# Stepwise substitutions in a nanobody against a Ligilactobacillus minor capsid protein

The target was the minor capsid protein from Ligilactobacillus.

Target sequence: MMPLVSRKLCKQSISLLKESAKKDRFGKSVTTTTGTEIKNVLVQEQTIYSGTNDNRQVTANAVAFLFDKISSPMPQLDRHSVGKKIEYHGQQWTITNLVTNYYPTNPNKVFSYEIEVL

Starting nanobody, numbered sequentially along the chain: QVQLQESGGGLVQAGGSLRLSCTASGRTSSIKVMGWFRQAPGKDREFVAAIIVLVGASDNAGSVKGRFTISRDNAKNTVYLQMNSLKPEDTAVYYCAAVDFYAMYNEGDYQYWGQGTQVTVSS

Predicted complex (target, then binder):
Amino acid sequence: MMPLVSRKLCKQSISLLKESAKKDRFGKSVTTTTGTEIKNVLVQEQTIYSGTNDNRQVTANAVAFLFDKISSPMPQLDRHSVGKKIEYHGQQWTITNLVTNYYPTNPNKVFSYEIEVL
Amino acid sequence: QVQLQESGGGLVQAGGSLRLSCTASGRTSSIKVMGWFRQAPGKDREFVAAIIVLVGASDNAGSVKGRFTISRDNAKNTVYLQMNSLKPEDTAVYYCAAVDFYAMYNEGDYQYWGQGTQVTVSS
């Protein structure tokens, strides 16, 4: 039986980043960042320019696809994930939108996520 | 809701090339995958190639690997099938198909179909 999407299309990895406020030894709050690596991800990067020729800046845009039974580990994401960050190829990207796709035959089971980042 | 129109079919000598086009119109923003299937006379319709529209990731049937390339132009809502090194066994009606889900290979998962364009490869 052929799969819906082939694993061979999903050769990249991302890390989902979590920031935590922790106390240092002097009682001051410091922010730490930890990451959960997700393997077998399909990522498309886009380079978007804005502004004029004299004042152009690159606005990076990428989409990371996570597919059930391919991407590992498969996280639980929801609307609270927007604003959090991922790491990809040594760069941090902010989640600007999340699209959740469910199985047609089971609308309570996540088939895929599309994580849109800047 | 979505209409698909193929073009580019015709008669070509073995070893030749053709490029098929499929333009989507209507409510195209929901489309996730577009693909090509073909049906030779007396045979079942078979998968040729498919592409994930948003990201351009694609896959081909083994029988056409290295000879056929699927590509996209999202500004025109169009996918292309570049067919090189054509053989008489490539003779078939080629159908464009589209679906609003990430399903690439099974014709039964595709929701929208074109009318087909004939490709004939002479020996």
């Amino acid at each position: 039986m052929m799969p819906l999407v082939s694993r061979k299309l999903c050769k990249q990895s991302i890390s989902l980043l979590k920031e935590s406020a922790k106390k240092d030894r002097f009682g001051k709050s410091v922010t730490t960042t930890t990451g959960t690596e997700i393997k077998n991800v399909l990522v498309q990067e886009q380079t978007i320019y804005s502004g004029t020729n004299d004042n152009r800046q690159v606005t990076a845009n990428a989409v990371a696809f996570l597919f059930d039974k391919i991407s590992s580990p498969m996280p639980q994401l929801d609307r609270h994930s927007v604003g959090k960050k991922i790491e990809y190829h040594g760069q941090q990207w902010t989640i600007t939108n999340l699209v959740t796709n469910y199985y047609p035959t089971n609308p309570n089971k996540v088939f895929s996520y599309e994580i849109e980042v800047l | 809701q979505v209409q698909l129109q193929e073009s580019g079919g015709g008669l070509v000598q073995a070893g030749g090339s053709l490029r098929l086009s499929c333009t989507a119109s209507g409510r195209t923003s929901s489309i996730k995958v577009m693909g090509w299937f073909r049906q030779a006379p007396g045979k079942d319709r078979e998968f040729v190639a498919a592409i994930i529209v948003l990201v351009g990731a694609s896959d081909n049937a083994g029988s056409v690997k290295g000879r056929f390339t699927i590509s996209r132009d999202n500004a025109k809502n169009t996918v292309y099938l570049q067919m090189n090194s054509l053989k008489p066994e490539d003779t078939a009606v080629y159908y464009c198909a589209a679906v609003d889900f990430y399903a690439m290979y099974n014709e039964g998962d595709y929701q929208y179909w074109g009318q087909g364009t004939q490709v004939t490869v002479s020996s």

All structures and effects were computed rather than measured, with each effect based on how a predicted interface was rated.

## Step 1: K32→N

The CDR1 substitution K32→N was predicted to impair binding. In the parent, here the starting nanobody, K32 only grazed target E114, and the variant could not be placed reliably on the target. Asparagine is shorter than lysine and uncharged, so it may have given up an attraction to that acidic residue. K32 was kept.

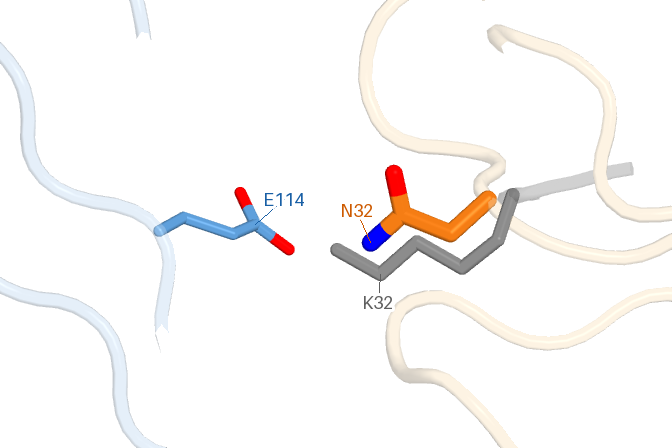
K32→N beside target E114, with the old side chain in gray, the new one in orange and the target in blue. The close-ups each come from a single predicted structure, whose polar contacts are dashed; a bond that most other predictions lack is treated as absent in the text.

## Step 2: D59→E

In CDR2, D59→E was computed to be unfavorable. The parent's D59 formed a salt bridge with target K8, whereas the variant had no dependable binding arrangement. Glutamate keeps the negative charge but carries it one carbon farther out, which suggests that reach mattered as well as charge. The parent was unchanged.

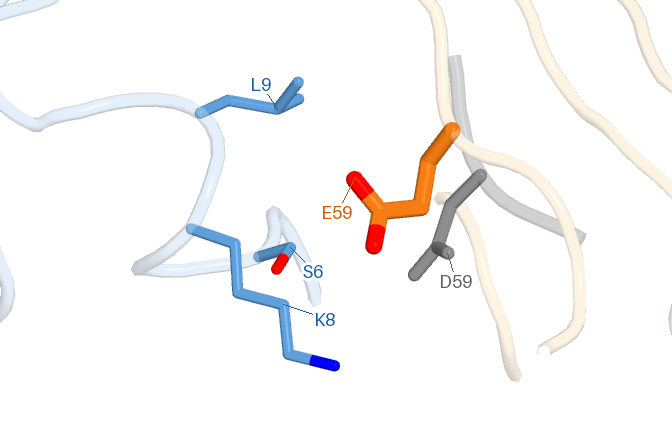
D59→E with target S6, K8 and L9.

## Step 3: S58→V

S58→V, also in CDR2, was predicted to impair binding and was dropped. S58 had made only slight contact with target L9, and the variant's position on the target was uncertain. Valine replaces a small polar side chain with a branched, nonpolar one, but the contacts did not explain the loss.

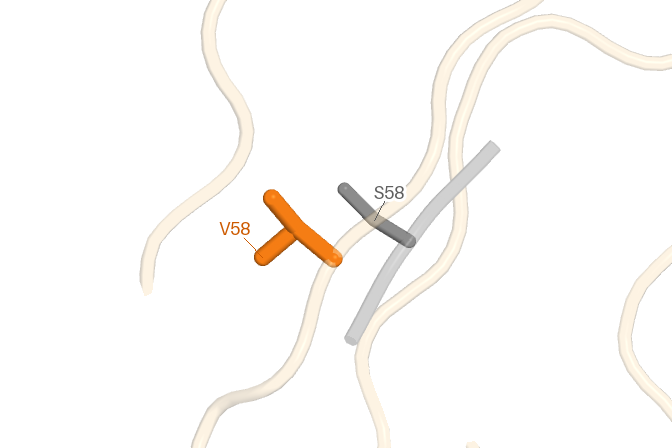
S58→V, with no target residue near enough to be drawn.

## Step 4: L54→R, S58→F and Y102→F

Together, L54→R and S58→F in CDR2 and Y102→F in CDR3 were predicted to improve binding. L54 had merely brushed target V63, F65 and E114. R54 lay against target V63, F65 and E116 and formed salt bridges with E114 and E116. Arginine suits such a mixed surface, since its hydrocarbon stem can cover nonpolar residues while its charged tip reaches carboxylates.

F58, like the serine before it, hardly met target L9. F102 retained the tyrosine's packing against target F65, F67, F111 and E114, but lost the contact with N101 and the hydrogen bond to E114. The new salt bridges were a plausible source of the gain, although no substitution was tested alone. This variant became the parent.

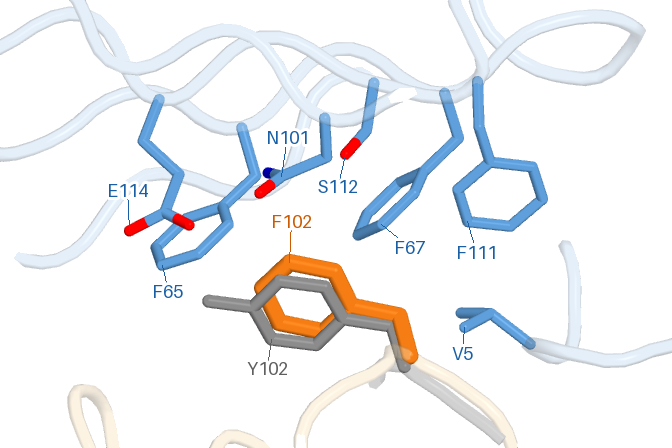
Y102→F among target V5, F65, F67, N101, F111, S112 and E114.

## Step 5: A57→I, D59→Y and M104→W

The combination of A57→I and D59→Y in CDR2 with M104→W in CDR3 was computed to be strongly unfavorable. In the parent, A57 rested on target L42 and D59 paired with target K8. M104 lay against target V5 and L9, with a backbone-to-backbone hydrogen bond to L4.

No trustworthy complex emerged for the variant, and it was discarded. Every new side chain was larger, and tyrosine removed the charge facing target K8, so both crowding and a lost salt bridge may have contributed.

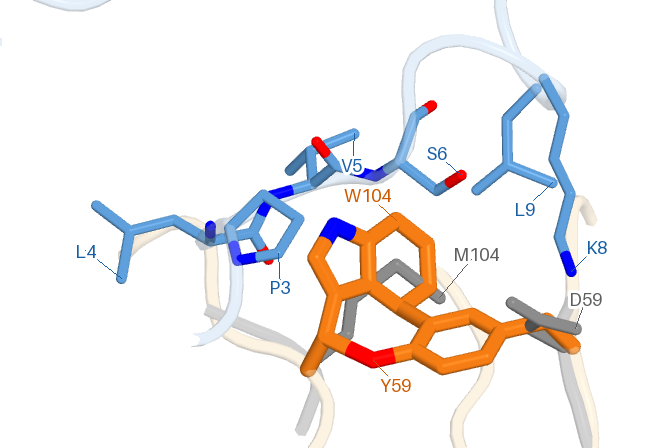
M104→W and D59→Y, with the variant laid onto the parent's pose, beside target P3, L4, V5, S6, K8 and L9.

## Step 6: F101→L and F102→Y

Pairing F101→L with the reversion F102→Y in CDR3 was predicted to impair binding severely. F101 had contacted target L4, P104 and F111, while F102 sat against target F65, F67, F111 and E114. The variant's contacts were too uncertain to read. Because the starting nanobody had accommodated Y102, losing the ring at binder position 101 seemed the likelier cause, though the effects were not separated. Both phenylalanines stayed.

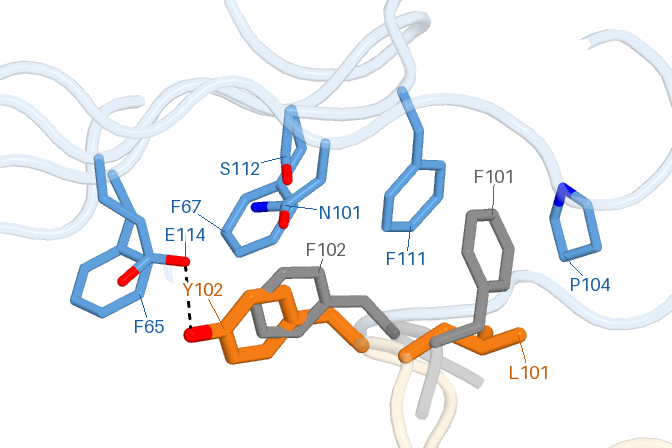
F102→Y and F101→L with target F65, F67, N101, P104, F111 and E114.

## Step 7: I52→M, R54→D and A103→Y

I52→M and R54→D in CDR2, with A103→Y in CDR3, were computed to be highly unfavorable. The parent's I52 and A103 had only marginal contacts, with target L42 and L4 respectively, but R54 formed salt bridges with target E114 and E116. Aspartate would bring a negative charge toward those glutamates. Repulsion was therefore a reasonable inference, though the variant lacked a reliable placement and the other substitutions could also have hurt. None was retained.

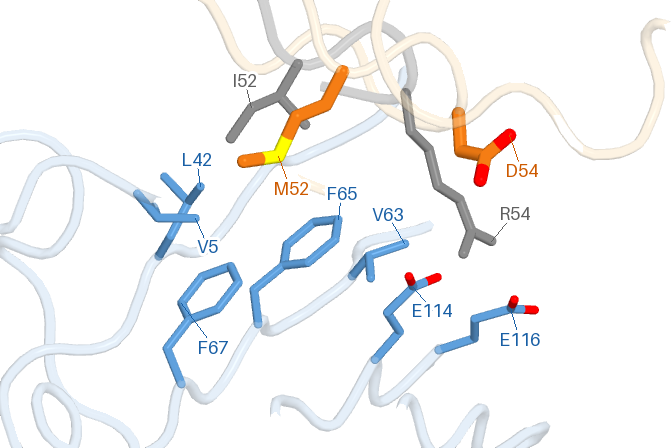
R54→D and I52→M with target V5, L42, V63, F65, F67, E114 and E116.

## Step 8: R54→N and F101→W

With R54→N and F101→W, predicted binding was greatly impaired, and the parent stood. No credible arrangement replaced the old contacts. Short, neutral asparagine could not reproduce the salt bridges from R54 to target E114 and E116. Tryptophan remained aromatic, but may have been too large for the spot where F101 met target L4, P104 and F111.

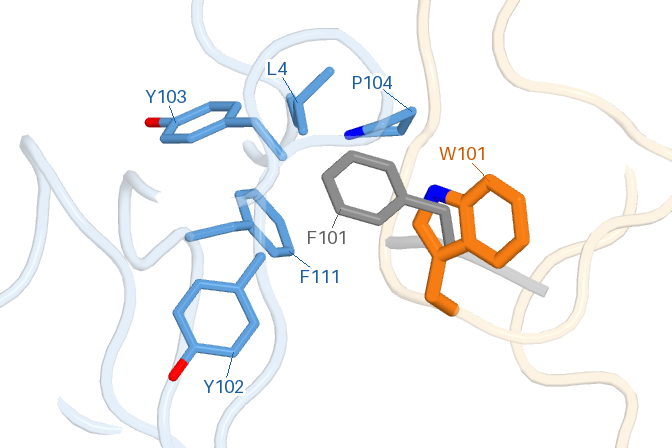
F101→W near target residues L4, Y102, Y103, P104 and F111.

## Step 9: R54→V and F101→Y

At the same positions, R54→V and F101→Y were computed to be markedly unfavorable and were set aside. How this variant would sit on the target was unresolved. Valine is chemically compatible with target V63 and F65, but offers no charge to the glutamates that R54 had engaged. Tyrosine would add a hydroxyl to the largely nonpolar surroundings of F101. Either change could have accounted for the loss.

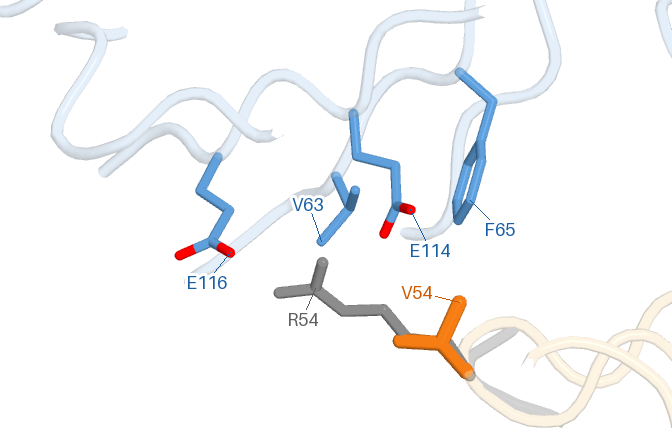
R54→V, with the variant laid onto the parent's pose, beside target V63, F65, E114 and E116.

## Step 10: R54→K and N106→Y

R54→K in CDR2 and N106→Y in CDR3 were computed to be favorable. K54 preserved the salt bridges with target E114 and E116, while its packing shifted from target V63, F65 and E116 to I48. Neither asparagine nor tyrosine at binder position 106 made a consistent target contact. Elsewhere, binder R72 gained a hydrogen bond to target Q46.

The result fitted a preference for a long, positively charged side chain at position 54, without showing which substitution produced the gain. Both were carried into the new parent.

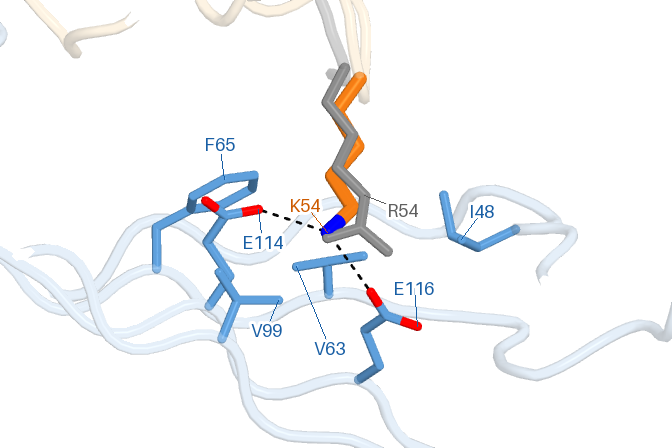
R54→K with target I48, V63, F65, V99, E114 and E116.

## Step 11: D59→S, F101→I and Y105→F

Combining D59→S in CDR2 with F101→I and Y105→F in CDR3 was predicted to impair binding sharply. In this parent, D59 paired with target K8, F101 leaned on target P104, and Y105 lay along target V5 and S6. The substitutions removed a charge, an aromatic ring and a hydroxyl, respectively. With no dependable model of the new complex, the loss could not be divided among them. The parent was kept.

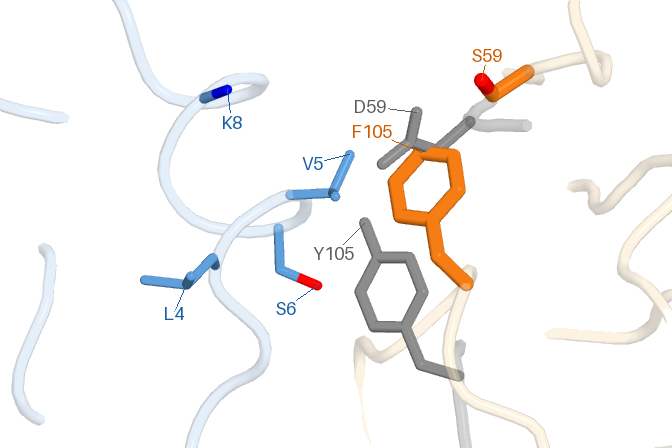
Y105→F and D59→S beside target L4, V5, S6 and K8.

## Step 12: A57→N, D59→Q and M104→L

The set A57→N, D59→Q and M104→L was computed to be very unfavorable and was not adopted. The variant's orientation was uncertain, leaving only the old contacts as a guide. Asparagine would put a polar group where A57 met target L42, and glutamine could not maintain the salt bridge to target K8. Branched leucine might also have fitted target V5 and L9 less well than flexible methionine.

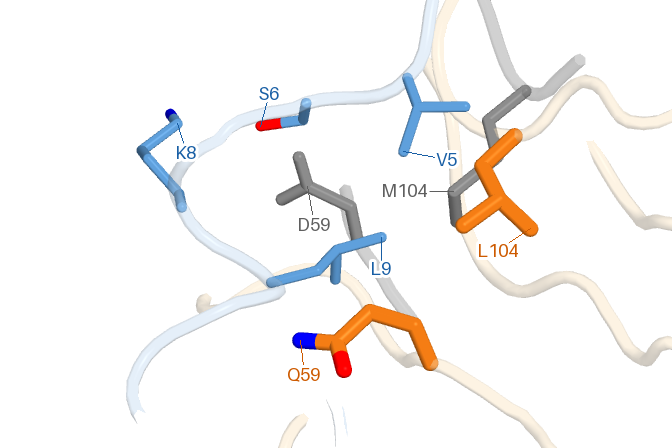
M104→L and D59→Q with target V5, S6, K8 and L9.

## Step 13: F102→A and Y105→L

In CDR3, F102→A with Y105→L was predicted to impair binding greatly. F102 had occupied the aromatic patch formed by target F65, F67 and F111, and Y105 had contacted target V5 and S6. The variant found no reliable position and was rejected. Alanine's methyl group would leave much of the patch uncovered, a likely cost, although losing the ring of Y105 may have added to it.

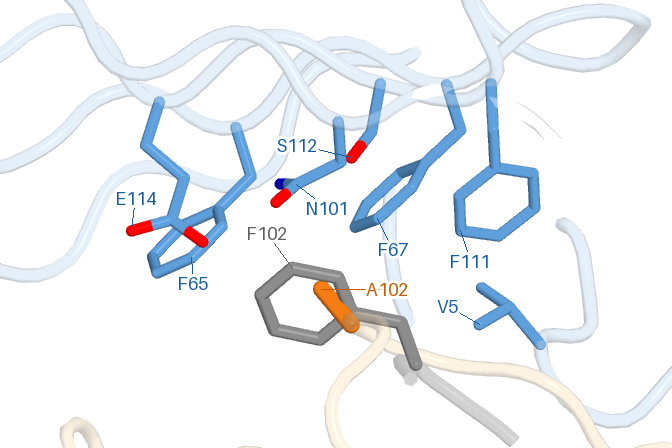
F102→A among target V5, F65, F67, N101, F111, S112 and E114.

## Step 14: A57→I and F102→L

A57→I together with F102→L was computed to be strongly unfavorable, so the parent remained. New contacts could not be assigned with confidence. Leucine is hydrophobic, but lacks the flat ring that F102 presented to target F65, F67 and F111. Isoleucine may separately have crowded target L42, against which the small A57 had fitted.

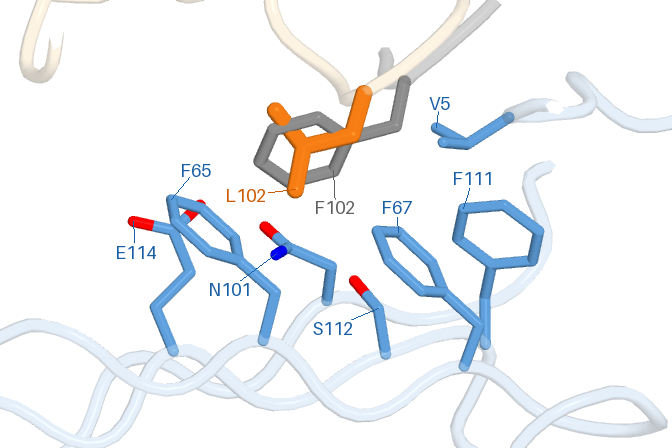
F102→L among target V5, F65, F67, N101, F111, S112 and E114.

## Step 15: A103→S

The CDR3 substitution A103→S was computed to be essentially neutral. A103 had no persistent target contact in the parent, whereas S103 rested against target L4. A small polar side chain thus seemed to be tolerated, but the added contact brought no clear predicted benefit. The parent kept A103.

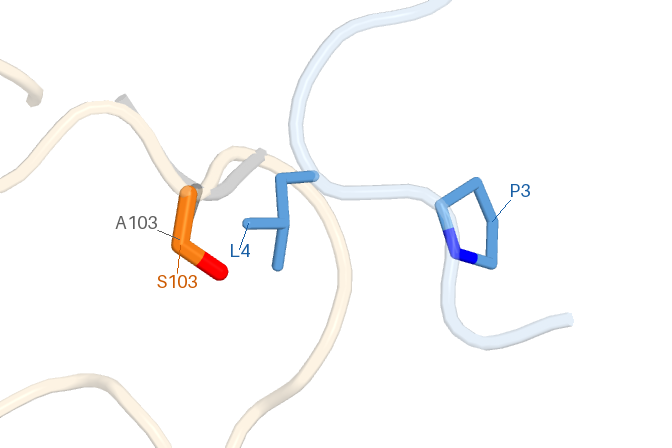
A103→S beside target P3 and L4.

## Step 16: V55→A

The CDR2 substitution V55→A was predicted to improve binding. V55 had contacted target Q44, Q46, V63 and F65, whereas A55 lay against target L42 and F65. Other binder residues adjusted too: K54 gained packing against target F65, A57 against target L9 and Y105 against target M2, while I52 lost its contact with target F65.

Because this substitution was made alone, the gain could be assigned to it. The smaller side chain may have let the loops settle more comfortably on the target. A55 was carried forward.

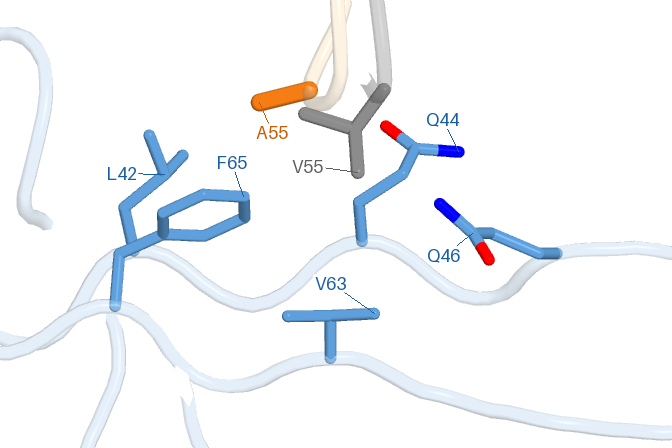
V55→A with target L42, Q44, Q46, V63 and F65.

## The resulting nanobody

The best design overall came from step 16 and differed from the start by L54→K, V55→A, S58→F, Y102→F and N106→Y. Its predicted binding was far better than that of the starting nanobody, though the interface was modelled with only moderate confidence.

Final sequence: QVQLQESGGGLVQAGGSLRLSCTASGRTSSIKVMGWFRQAPGKDREFVAAIIVKAGAFDNAGSVKGRFTISRDNAKNTVYLQMNSLKPEDTAVYYCAAVDFFAMYYEGDYQYWGQGTQVTVSS

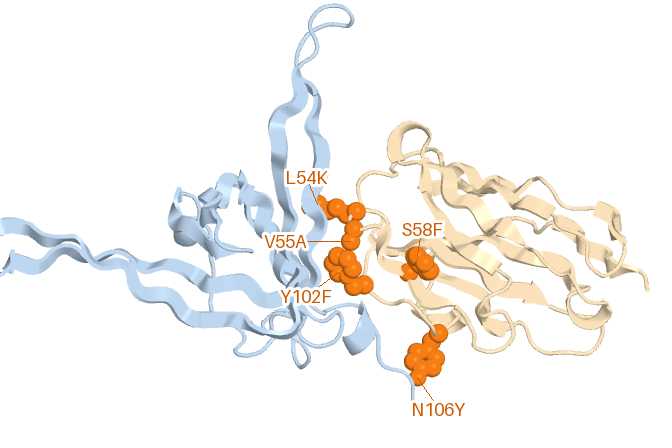
The whole final complex, with the target in pale blue, the binder in pale orange and the side chains that differ from the start as orange spheres.

## What the predictions favored against this target

In CDR2, the predictions favored a long, positive side chain at binder position 54, able to cover target V63 and F65 and pair with E114 and E116. K32 in CDR1 also paired with target E114 in the final model. Alanine was preferred to valine at position 55, and A57 fitted against target L9 and L42. Opposite target K8, aspartate was favored at position 59, even over glutamate.

In CDR3, the favored designs had phenylalanines at positions 101 and 102, the first against target L4, P104 and F111 and the second against target F65, F67 and F111. Binder M104, Y105 and Y106 laid large hydrophobic or aromatic side chains along the target's N-terminal segment, with a backbone hydrogen bond from M104 to target L4. The individual contributions of F58 and Y106 were never isolated.

The predictions argued against removing the charges at binder positions 32, 54 and 59, placing valine at 58, enlarging A57, or replacing F101, F102, M104 or Y105. Many of those substitutions were tried only in combination, so the warnings were firmest for those tested alone: K32→N, S58→V and D59→E.